# Mutations in a minibinder against glia maturation factor beta

The target was glia maturation factor beta.

Target sequence: MSESLVVCDVAEDLVEKLRKFRFRKETHNAAIIMKIDKDERLVVLDEELEGVSPDELKDELPERQPRFIVYSYKYQHDDGRVSYPLCFIFSSPVGCKPEQQMMYAGSKNKLVQTAELTKVFEIRNTEDLTEEWLREKLGFFH

Starting binder sequence: NNENEEETRRIKRIIRILTRIIERLYKQLQKVEDEDEEEIERLKIIIEILDMIADMLVAYLKRRASQ

The predicted pose of the binder on its target:
Amino acid sequence: MSESLVVCDVAEDLVEKLRKFRFRKETHNAAIIMKIDKDERLVVLDEELEGVSPDELKDELPERQPRFIVYSYKYQHDDGRVSYPLCFIFSSPVGCKPEQQMMYAGSKNKLVQTAELTKVFEIRNTEDLTEEWLREKLGFFH
Amino acid sequence: NNENEEETRRIKRIIRILTRIIERLYKQLQKVEDEDEEEIERLKIIIEILDMIADMLVAYLKRRASQ
């Protein structure tokens, strides 16, 4: 039947948090982890983290449930420059229930547009979220 | 050849200048009041543009060094 794809709206308080996150003045790592509330069909806040490395962020992700992440990463370039790219990361681990995966996959683009982000990455295992991986992904934007 | 070496030196100098400007802009950003979101956004856009220019120059130098 044509109920093929559920697209969840972004909770109003989360929209505001994402907007404020874009205007951050902070000079260290920070993350917003988001999840889908199936009953409300909304993308909602899961956790806010400050000062977490990519490896520490990985440890905050469930191994068998999807999550969306907006991550401000202090990127120290080989040329000595320091920047703070905003990254959108979709964690869709192998082993999640298919209906969860579909619900998250269907809602990703609306959330990315709401967050107004252009650096969008996906991982299929939480263990893939490492500093080496992230630096490599960010290096492709040179 | 001397032209390539001179160009490389000029580009590296430009990258260093951009780096220092970006550092100053981040320091300015920290002084802006949290409620002044328009100024925060303006500074972050400028920083993003300068970062992009520096990335392009670094990529150019890497491409040329591999020839």
């Amino acid at each position: 039947m044509s109920e093929s794809l559920v697209v969840c709206d972004v909770a109003e308080d989360l929209v505001e948090k994402l907007r404020k996150f874009r205007f951050r003045k902070e000079t260290h790592n920070a993350a917003i982890i988001m999840k889908i509330d199936k009953d409300e069909r909304l993308v909602v806040l899961d956790e806010e983290l400050e000062g977490v490395s990519p490896d520490e962020l990985k440890d905050e992700l469930p191994e068998r449930q999807p999550r969306f992440i907006v991550y401000s990463y202090k990127y120290q370039h080989d040329d000595g420059r320091v920047s703070y790219p905003l990254c959108f990361i979709f964690s869709s681990p192998v082993g999640c229930k298919p209906e969860q995966q579909m619900m998250y996959a269907g809602s990703k683009n609306k959330l990315v547009q709401t967050a107004e982000l252009t650096k969008v990455f996906e991982i299929r295992n939480t263990e893939d979220l490492t500093e080496e991986w992230l630096r490599e992904k960010l290096g492709f934007f040179h | 050849n001397n032209e390539n070496e001179e160009e490389t030196r000029r580009i590296k100098r430009i990258i260093r200048i951009l780096t220092r400007i970006i550092e100053r802009l981040y320091k300015q950003l920290q002084k802006v009041e949290d409620e002044d979101e328009e100024e925060i956004e303006r500074l972050k856009i400028i920083i993003e543009i300068l970062d992009m220019i520096a990335d392009m120059l670094v990529a150019y130098l890497k491409r040329r060094a591999s020839q």

All structures and effects on binding described here were predicted by computation, and none was measured.

## D51->E

Binder D51, in helix 2, formed a salt bridge with target R81 in the starting sequence, which served as the first working design. The mutation D51->E brought a predicted loss of affinity and was not kept. The mutant could not be placed reliably on the target, so its contacts were unknown. Because glutamate preserves the charge, its extra methylene group was the likely difficulty.

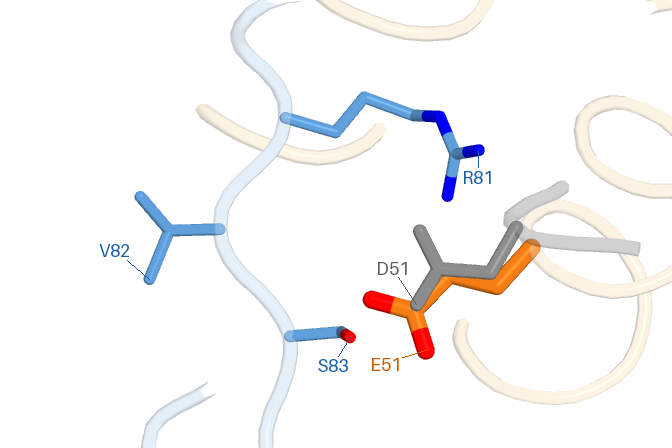
D51->E near target R81, V82 and S83, with the old side chain in gray, the new one in orange and target residues in blue. Here and below, any dashes link polar atoms that lie close in one sampled model; the discussion ignores those that don't recur across predictions.

## D51->L

D51->L replaced the same binder aspartate, the partner of target R81, with a nonpolar residue of similar shape. Predicted affinity was essentially unchanged, and the working design retained D51. The leucine lay against target S83 and hydrogen-bonded to R81 through its own backbone, while binder I15 and I22 lost contact with target D79 and R81, respectively. This suggested that fit mattered more than negative charge at this position.

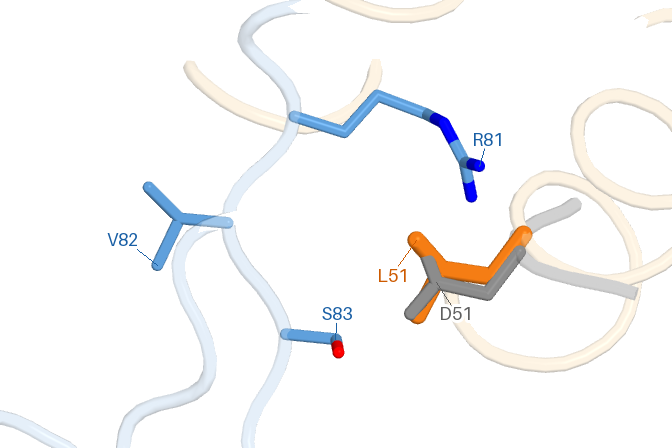
D51->L beside target R81, V82 and S83.

## I22->W

In helix 1, binder I22 rested against target R81. Predicted affinity decreased with I22->W, and the mutation was discarded. No dependable binding arrangement emerged for this design. The indole ring may have been too large for the space beside the target arginine, although there were no contacts to confirm this.

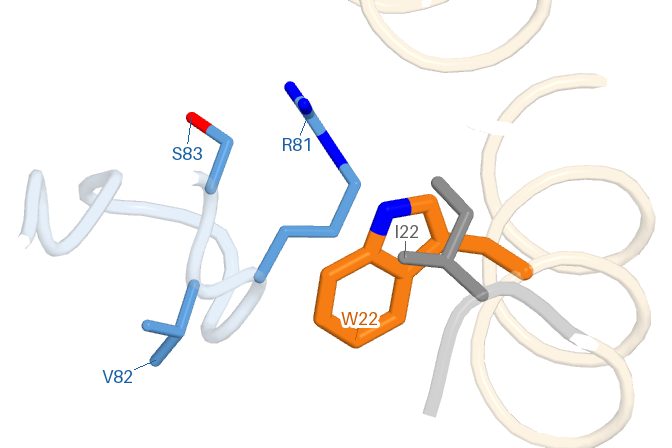
I22->W with target R81, V82 and S83.

## E41->F

E41->F placed an aromatic ring in helix 2, where the binder's glutamate had lain against target F23. There was no clear predicted gain or loss, so E41 stayed. The phenylalanine also contacted target F23, and pairing the rings apparently offered no advantage over the packing that glutamate already supplied.

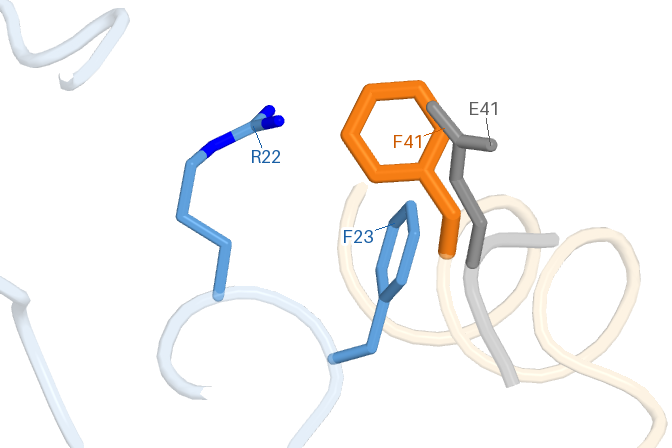
E41->F near target R22 and F23.

## L29->F

Binder L29, late in helix 1, leaned on target K25. L29->F left predicted affinity about where it had been and was not adopted. The ring maintained the contact with target K25, but binder I15, I22 and D55 no longer packed against target D79, R81 and H142, respectively. The position seemed to accommodate a larger hydrophobic residue without benefiting from it.

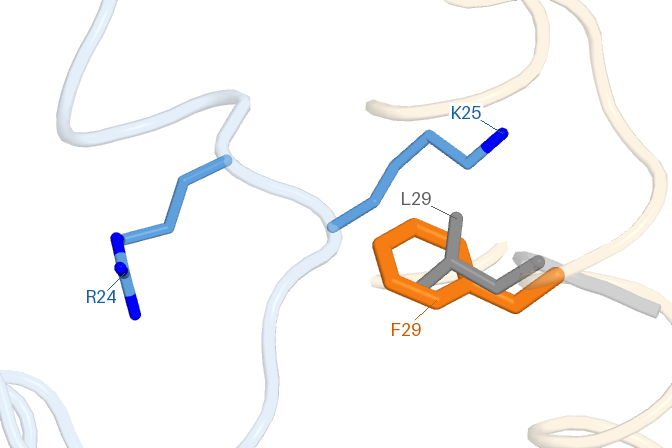
L29->F alongside target R24 and K25.

## Q30->R

Q30->R introduced a long, positively charged side chain near the end of helix 1, where the binder's glutamine had touched target T27. Predicted affinity held steady, and the working design was left as it was. The arginine only grazed target K25, E26 and T27, and binder I22 lost its contact with target R81. No salt bridge formed with target E26, which may explain why the added charge made little difference.

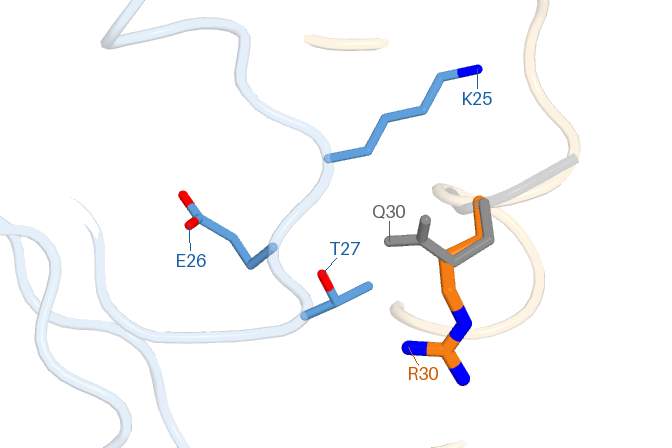
Q30->R near target K25, E26 and T27.

## A54->Q

The methyl group of binder A54, in helix 2, sat against target R81. A54->Q caused a large predicted loss and was rejected. Modelling gave no trustworthy placement of this binder on the target. A plausible explanation was that glutamine needed more room than was available and crowded the target arginine, which several neighbouring binder residues also contacted.

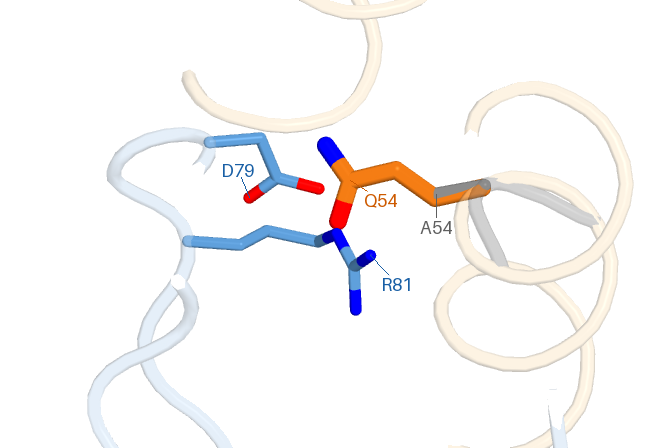
A54->Q superimposed on the working design's pose, with target D79 and R81.

## Q30->I

Q30->I exchanged the binder glutamine next to target T27 for a branched hydrophobic residue. The design was level with the working design in predicted affinity and was not carried forward. The backbone of the isoleucine hydrogen-bonded to target K25, while binder I15 and I22 parted from target D79 and R81, respectively. Together with the arginine result, this suggested that position 30 had little preference among the side chains tried.

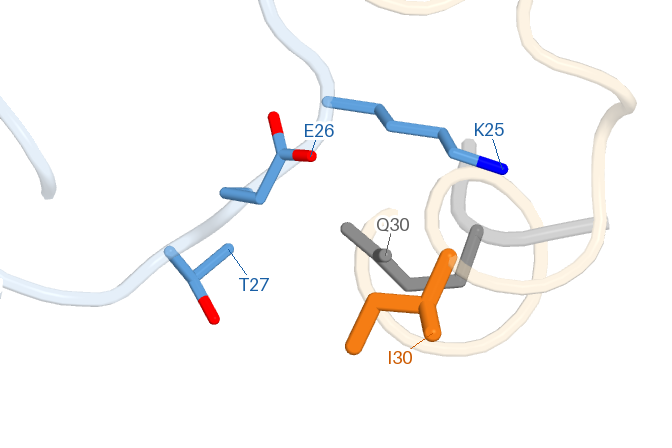
Q30->I beside target K25, E26 and T27.

## A54->G

A54->G removed the binder methyl group that lay against target R81. Predicted affinity increased, and this became the working design. Glycine itself made only a marginal contact with the arginine, but binder D51 gained a hydrogen bond from its backbone to target R81. Binder D55 stopped packing against target H142.

Glycine usually destabilizes a helix, so the benefit probably came from letting the arginine settle closer to the binder's main chain. A shortage of space would also account for the large predicted loss with glutamine.

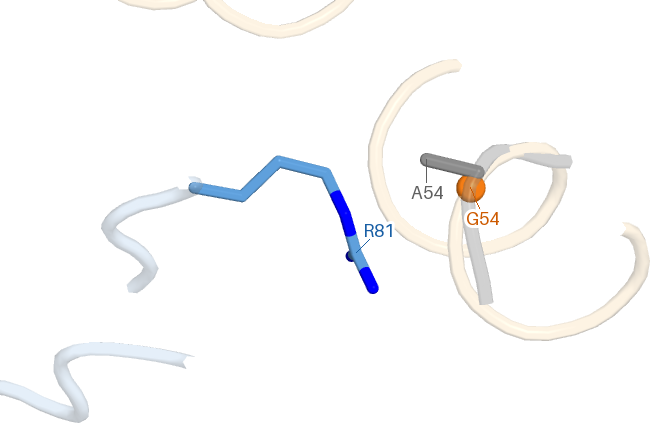
A54->G next to target R81.

## D51->N

In the working design carrying G54, binder D51 made a salt bridge and a main-chain hydrogen bond with target R81, and it also hydrogen-bonded to target S83. D51->N produced a predicted gain and was carried forward with G54.

Asparagine kept the main-chain bond, replaced the salt bridge with a side-chain hydrogen bond to target R81, and bonded to the backbone of target V82. The bond to target S83 was lost. An amide can donate hydrogen bonds as well as accept them, which a carboxylate cannot, and this probably suited the target strand without adding length to the side chain.

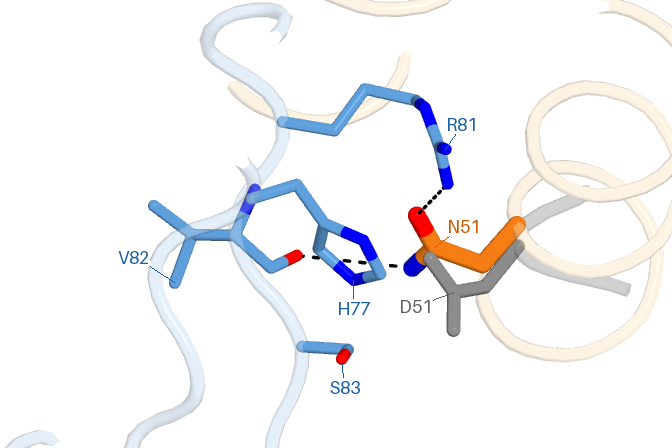
D51->N among target H77, R81, V82 and S83.

## Y26->M

Binder Y26, in helix 1, packed against target Y84. With Y26->M, predicted affinity decreased, so the tyrosine was retained. Methionine still reached target Y84, but binder N51 lost its hydrogen bond to the backbone of target V82. The broad, rigid ring may have held the binder against this strand more effectively than a flexible side chain could.

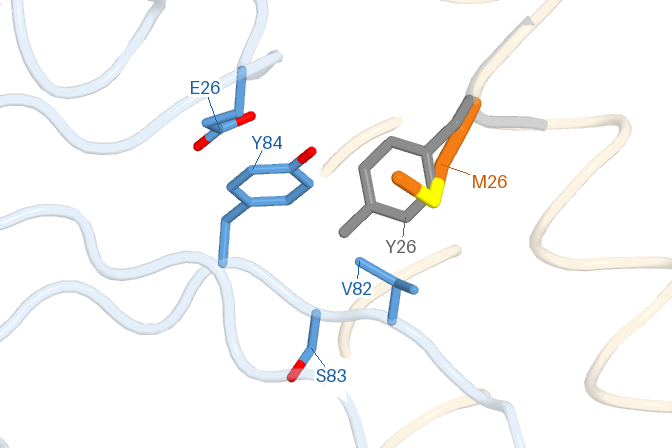
Y26->M with target E26, V82, S83 and Y84.

## T19->S

T19->S trimmed a methyl group from the binder threonine in helix 1 that contacted target G80 and R81. No appreciable change in predicted affinity followed, and the mutation was set aside. Serine remained against target R81 and formed a hydrogen bond to the backbone of target G80. That bond may only have repaid the cost of taking the hydroxyl group out of water.

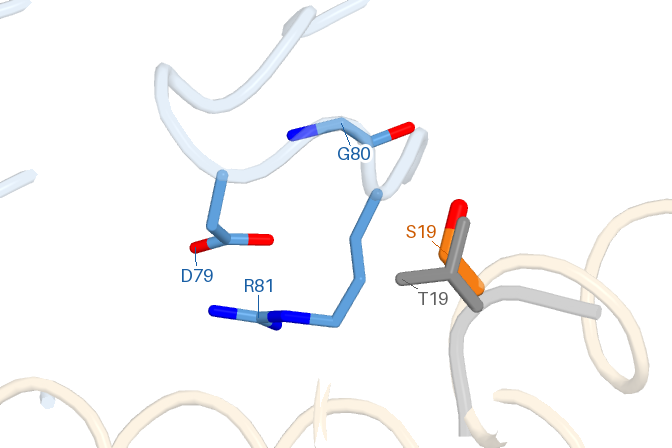
T19->S near target D79, G80 and R81.

## V58->L

Binder V58, in helix 2, touched the target loop residue D79. Enlarging it through V58->L led to a predicted loss, and valine stayed in the working design.

Leucine still contacted target D79, and binder D55 and A59 newly packed against target F140. However, binder N51 lost its bond to the backbone of target V82, and the hydrogen bond from binder Q30 moved from the backbone of target E26 to that of K25. The longer side chain may have shifted the whole binder, at a cost that the added packing did not cover.

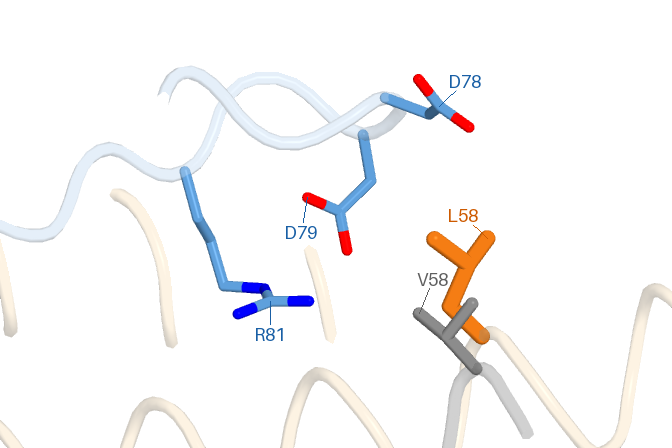
V58->L beside target D78, D79 and R81.

## N51->E

Binder N51 was hydrogen-bonded to target R81 and to the backbone of target V82, and N51->E replaced it with a longer, negatively charged residue. Predicted affinity decreased sharply, and the asparagine was kept.

Glutamate made none of those bonds and simply rested on target S83. Binder I15 and I22 lost contact with target D79 and R81, respectively, and binder Q30 again switched from the backbone of target E26 to that of K25. Aspartate, asparagine and leucine all branch one carbon nearer the main chain than glutamate does, so excess length was the explanation most consistent with every design at this position.

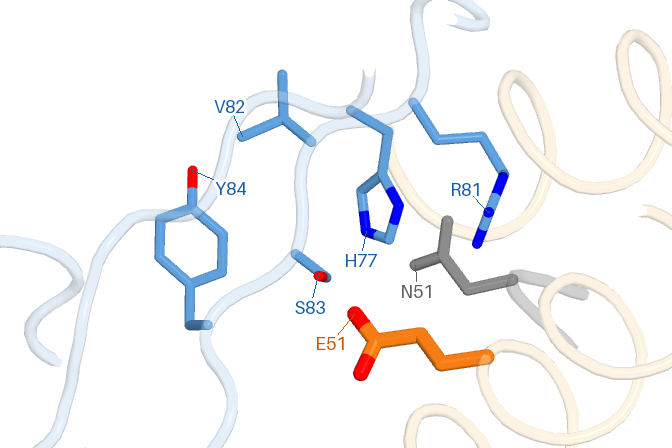
N51->E among target H77, R81, V82, S83 and Y84.

## T19->A

T19->A removed both the hydroxyl group and the branching of the binder threonine that lay against target G80 and R81. The result was a predicted gain, and A19 joined N51 and G54 in the working design.

Alanine contacted only target R81, and binder V58 lost its contact with target D79, so the contacts alone did not explain the result. Alanine favors a helix more than threonine or serine does and has no hydroxyl group to bury. Either property could account for its helping where serine had not.

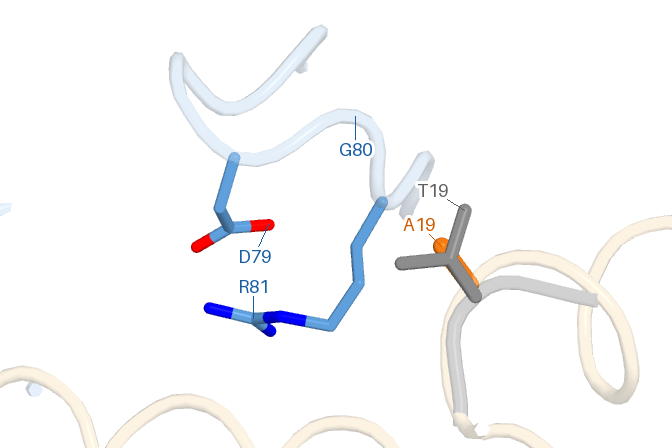
T19->A near target D79, G80 and R81.

## E23->A

Binder E23, in helix 1, had no consistent contact with the target. Predicted affinity was about the same after E23->A, which was not adopted. Alanine likewise found no regular partner, suggesting that the charge at this position contributed little to the modelled interface.

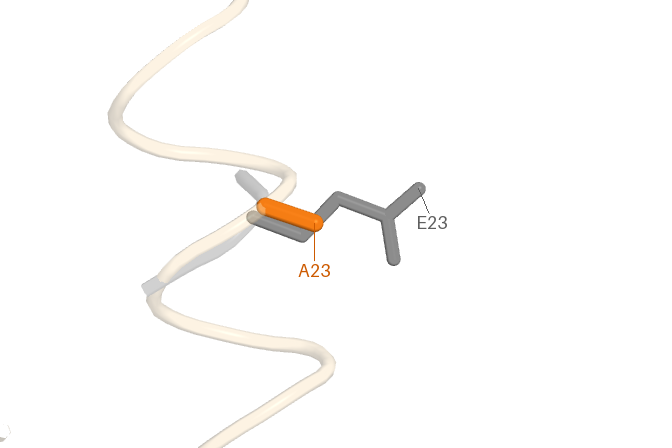
E23->A, with no target residue close enough to be drawn.

## E3->P

E3->P put a proline at the beginning of helix 1, where the binder's glutamate made no lasting contact with the target. The mutation was neutral for predicted affinity, and E3 remained. Proline did not engage the target either. It was probably tolerated because residues in the first turn of a helix need not donate a backbone hydrogen bond.

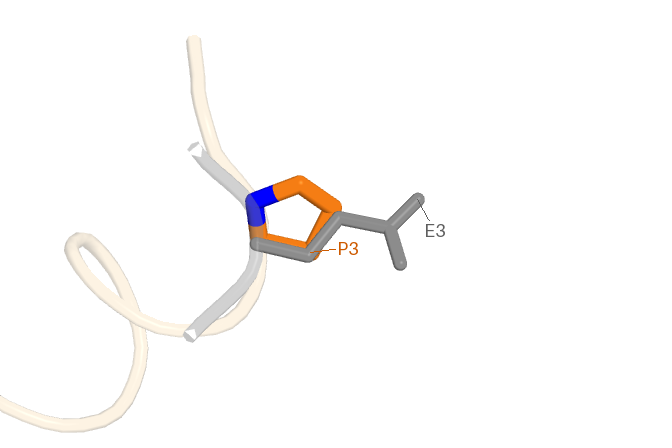
E3->P, with no target residue within drawing range.

## I40->A

Binder I40, in helix 2, was seated against target F23 and K25. Shortening it through I40->A gave a large predicted loss, and the isoleucine was retained.

Alanine scarcely reached target F23 and no longer met K25. Binder K44 came to lie against target F23, and binder Q30 traded its hydrogen bond to the backbone of target E26 for one to T27. Binder Y26 and E37 lost their packing on target V82 and F23, respectively. Isoleucine had probably filled a hydrophobic space between the target's phenyl ring and the aliphatic part of its lysine, which a methyl group could not span.

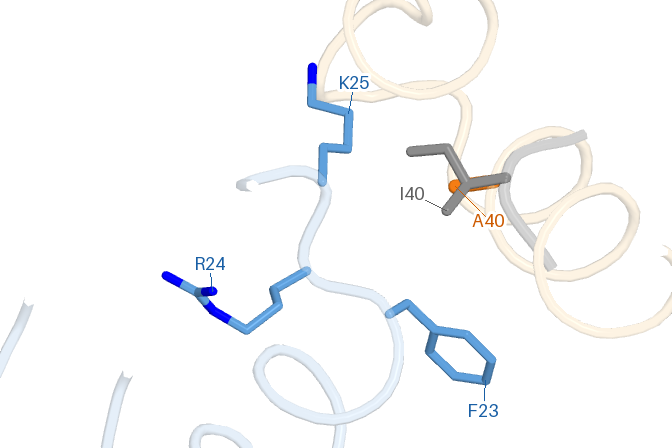
I40->A with target F23, R24 and K25.

## R16->K

R16->K exchanged one basic residue for another in helix 1, at a binder position without a persistent target contact. Predicted affinity showed no real change, and the working design kept R16. Lysine also made no steady contact, as might be expected of a conservative mutation outside the main contact surface.

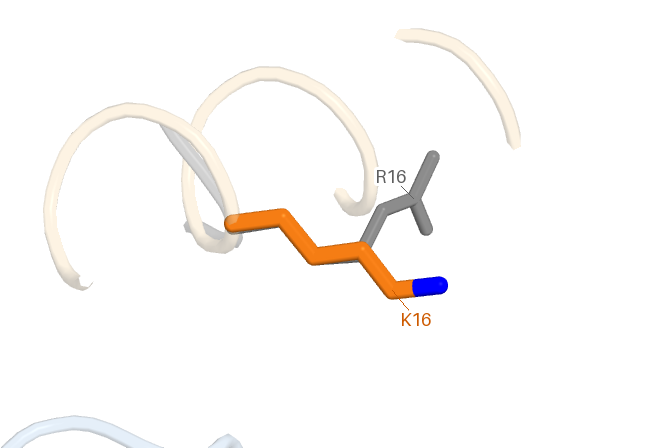
R16->K, with no target residue near enough to appear.

## The design with T19->A, D51->N and A54->G

The best design overall combined T19->A, D51->N and A54->G. It showed a large predicted gain over the starting binder, and its interface was modelled with confidence. All three mutations lay around target R81, and none made a side chain longer.

Final binder sequence: NNENEEETRRIKRIIRILARIIERLYKQLQKVEDEDEEEIERLKIIIEILNMIGDMLVAYLKRRASQ

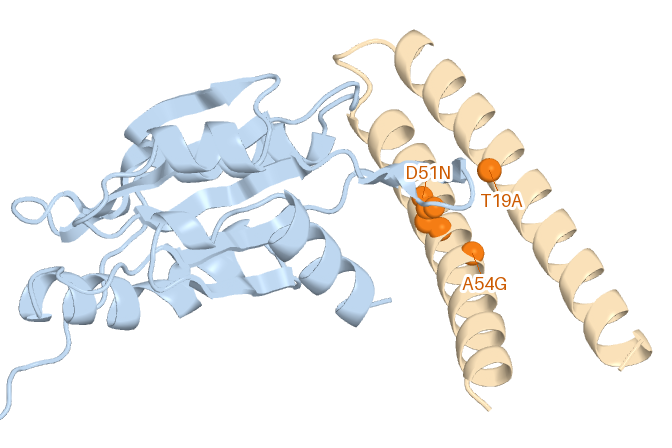
The whole final complex, with the target in pale blue, the binder in pale orange and the side chains that differ from the start as orange spheres.

## What the predictions favored

At the target strand and loop running from D79 to Y84, the predictions favored leaving room for R81 and offering it well-placed polar partners. On the binder, this meant glycine at 54, alanine at 19 and asparagine at 51, whose short amide bonded to both target R81 and the backbone of V82. Binder D55 supplied a salt bridge to target R81 and a hydrogen bond to H142. Binder I15 and I22 provided aliphatic packing against target D79 and R81, respectively, and the aromatic ring of binder Y26 covered target V82 and Y84.

Around target F23 and K25, the predictions favored a substantial hydrophobic side chain at binder position 40, with binder L29 and E41 packing nearby. Polar contacts surrounded this patch. Binder D34 and E37 formed salt bridges with target K25 and R19, respectively, and the backbone of binder V32 bonded to target K25. Binder K44 paired with target E26 and bonded to the backbones of target R22 and R24. Binder positions 15, 32, 34, 37, 44 and 55 were never mutated, so their roles were inferred from contacts alone.

The predictions disfavored added bulk at binder positions 22, 54 and 58, glutamate at 51, methionine in place of the ring at 26, and truncation at 40. The mutations tried at binder positions 3, 16, 23, 29, 30 and 41 made little difference. The best predicted affinity came from preserving binder Y26 and I40 while fitting compact residues around target R81.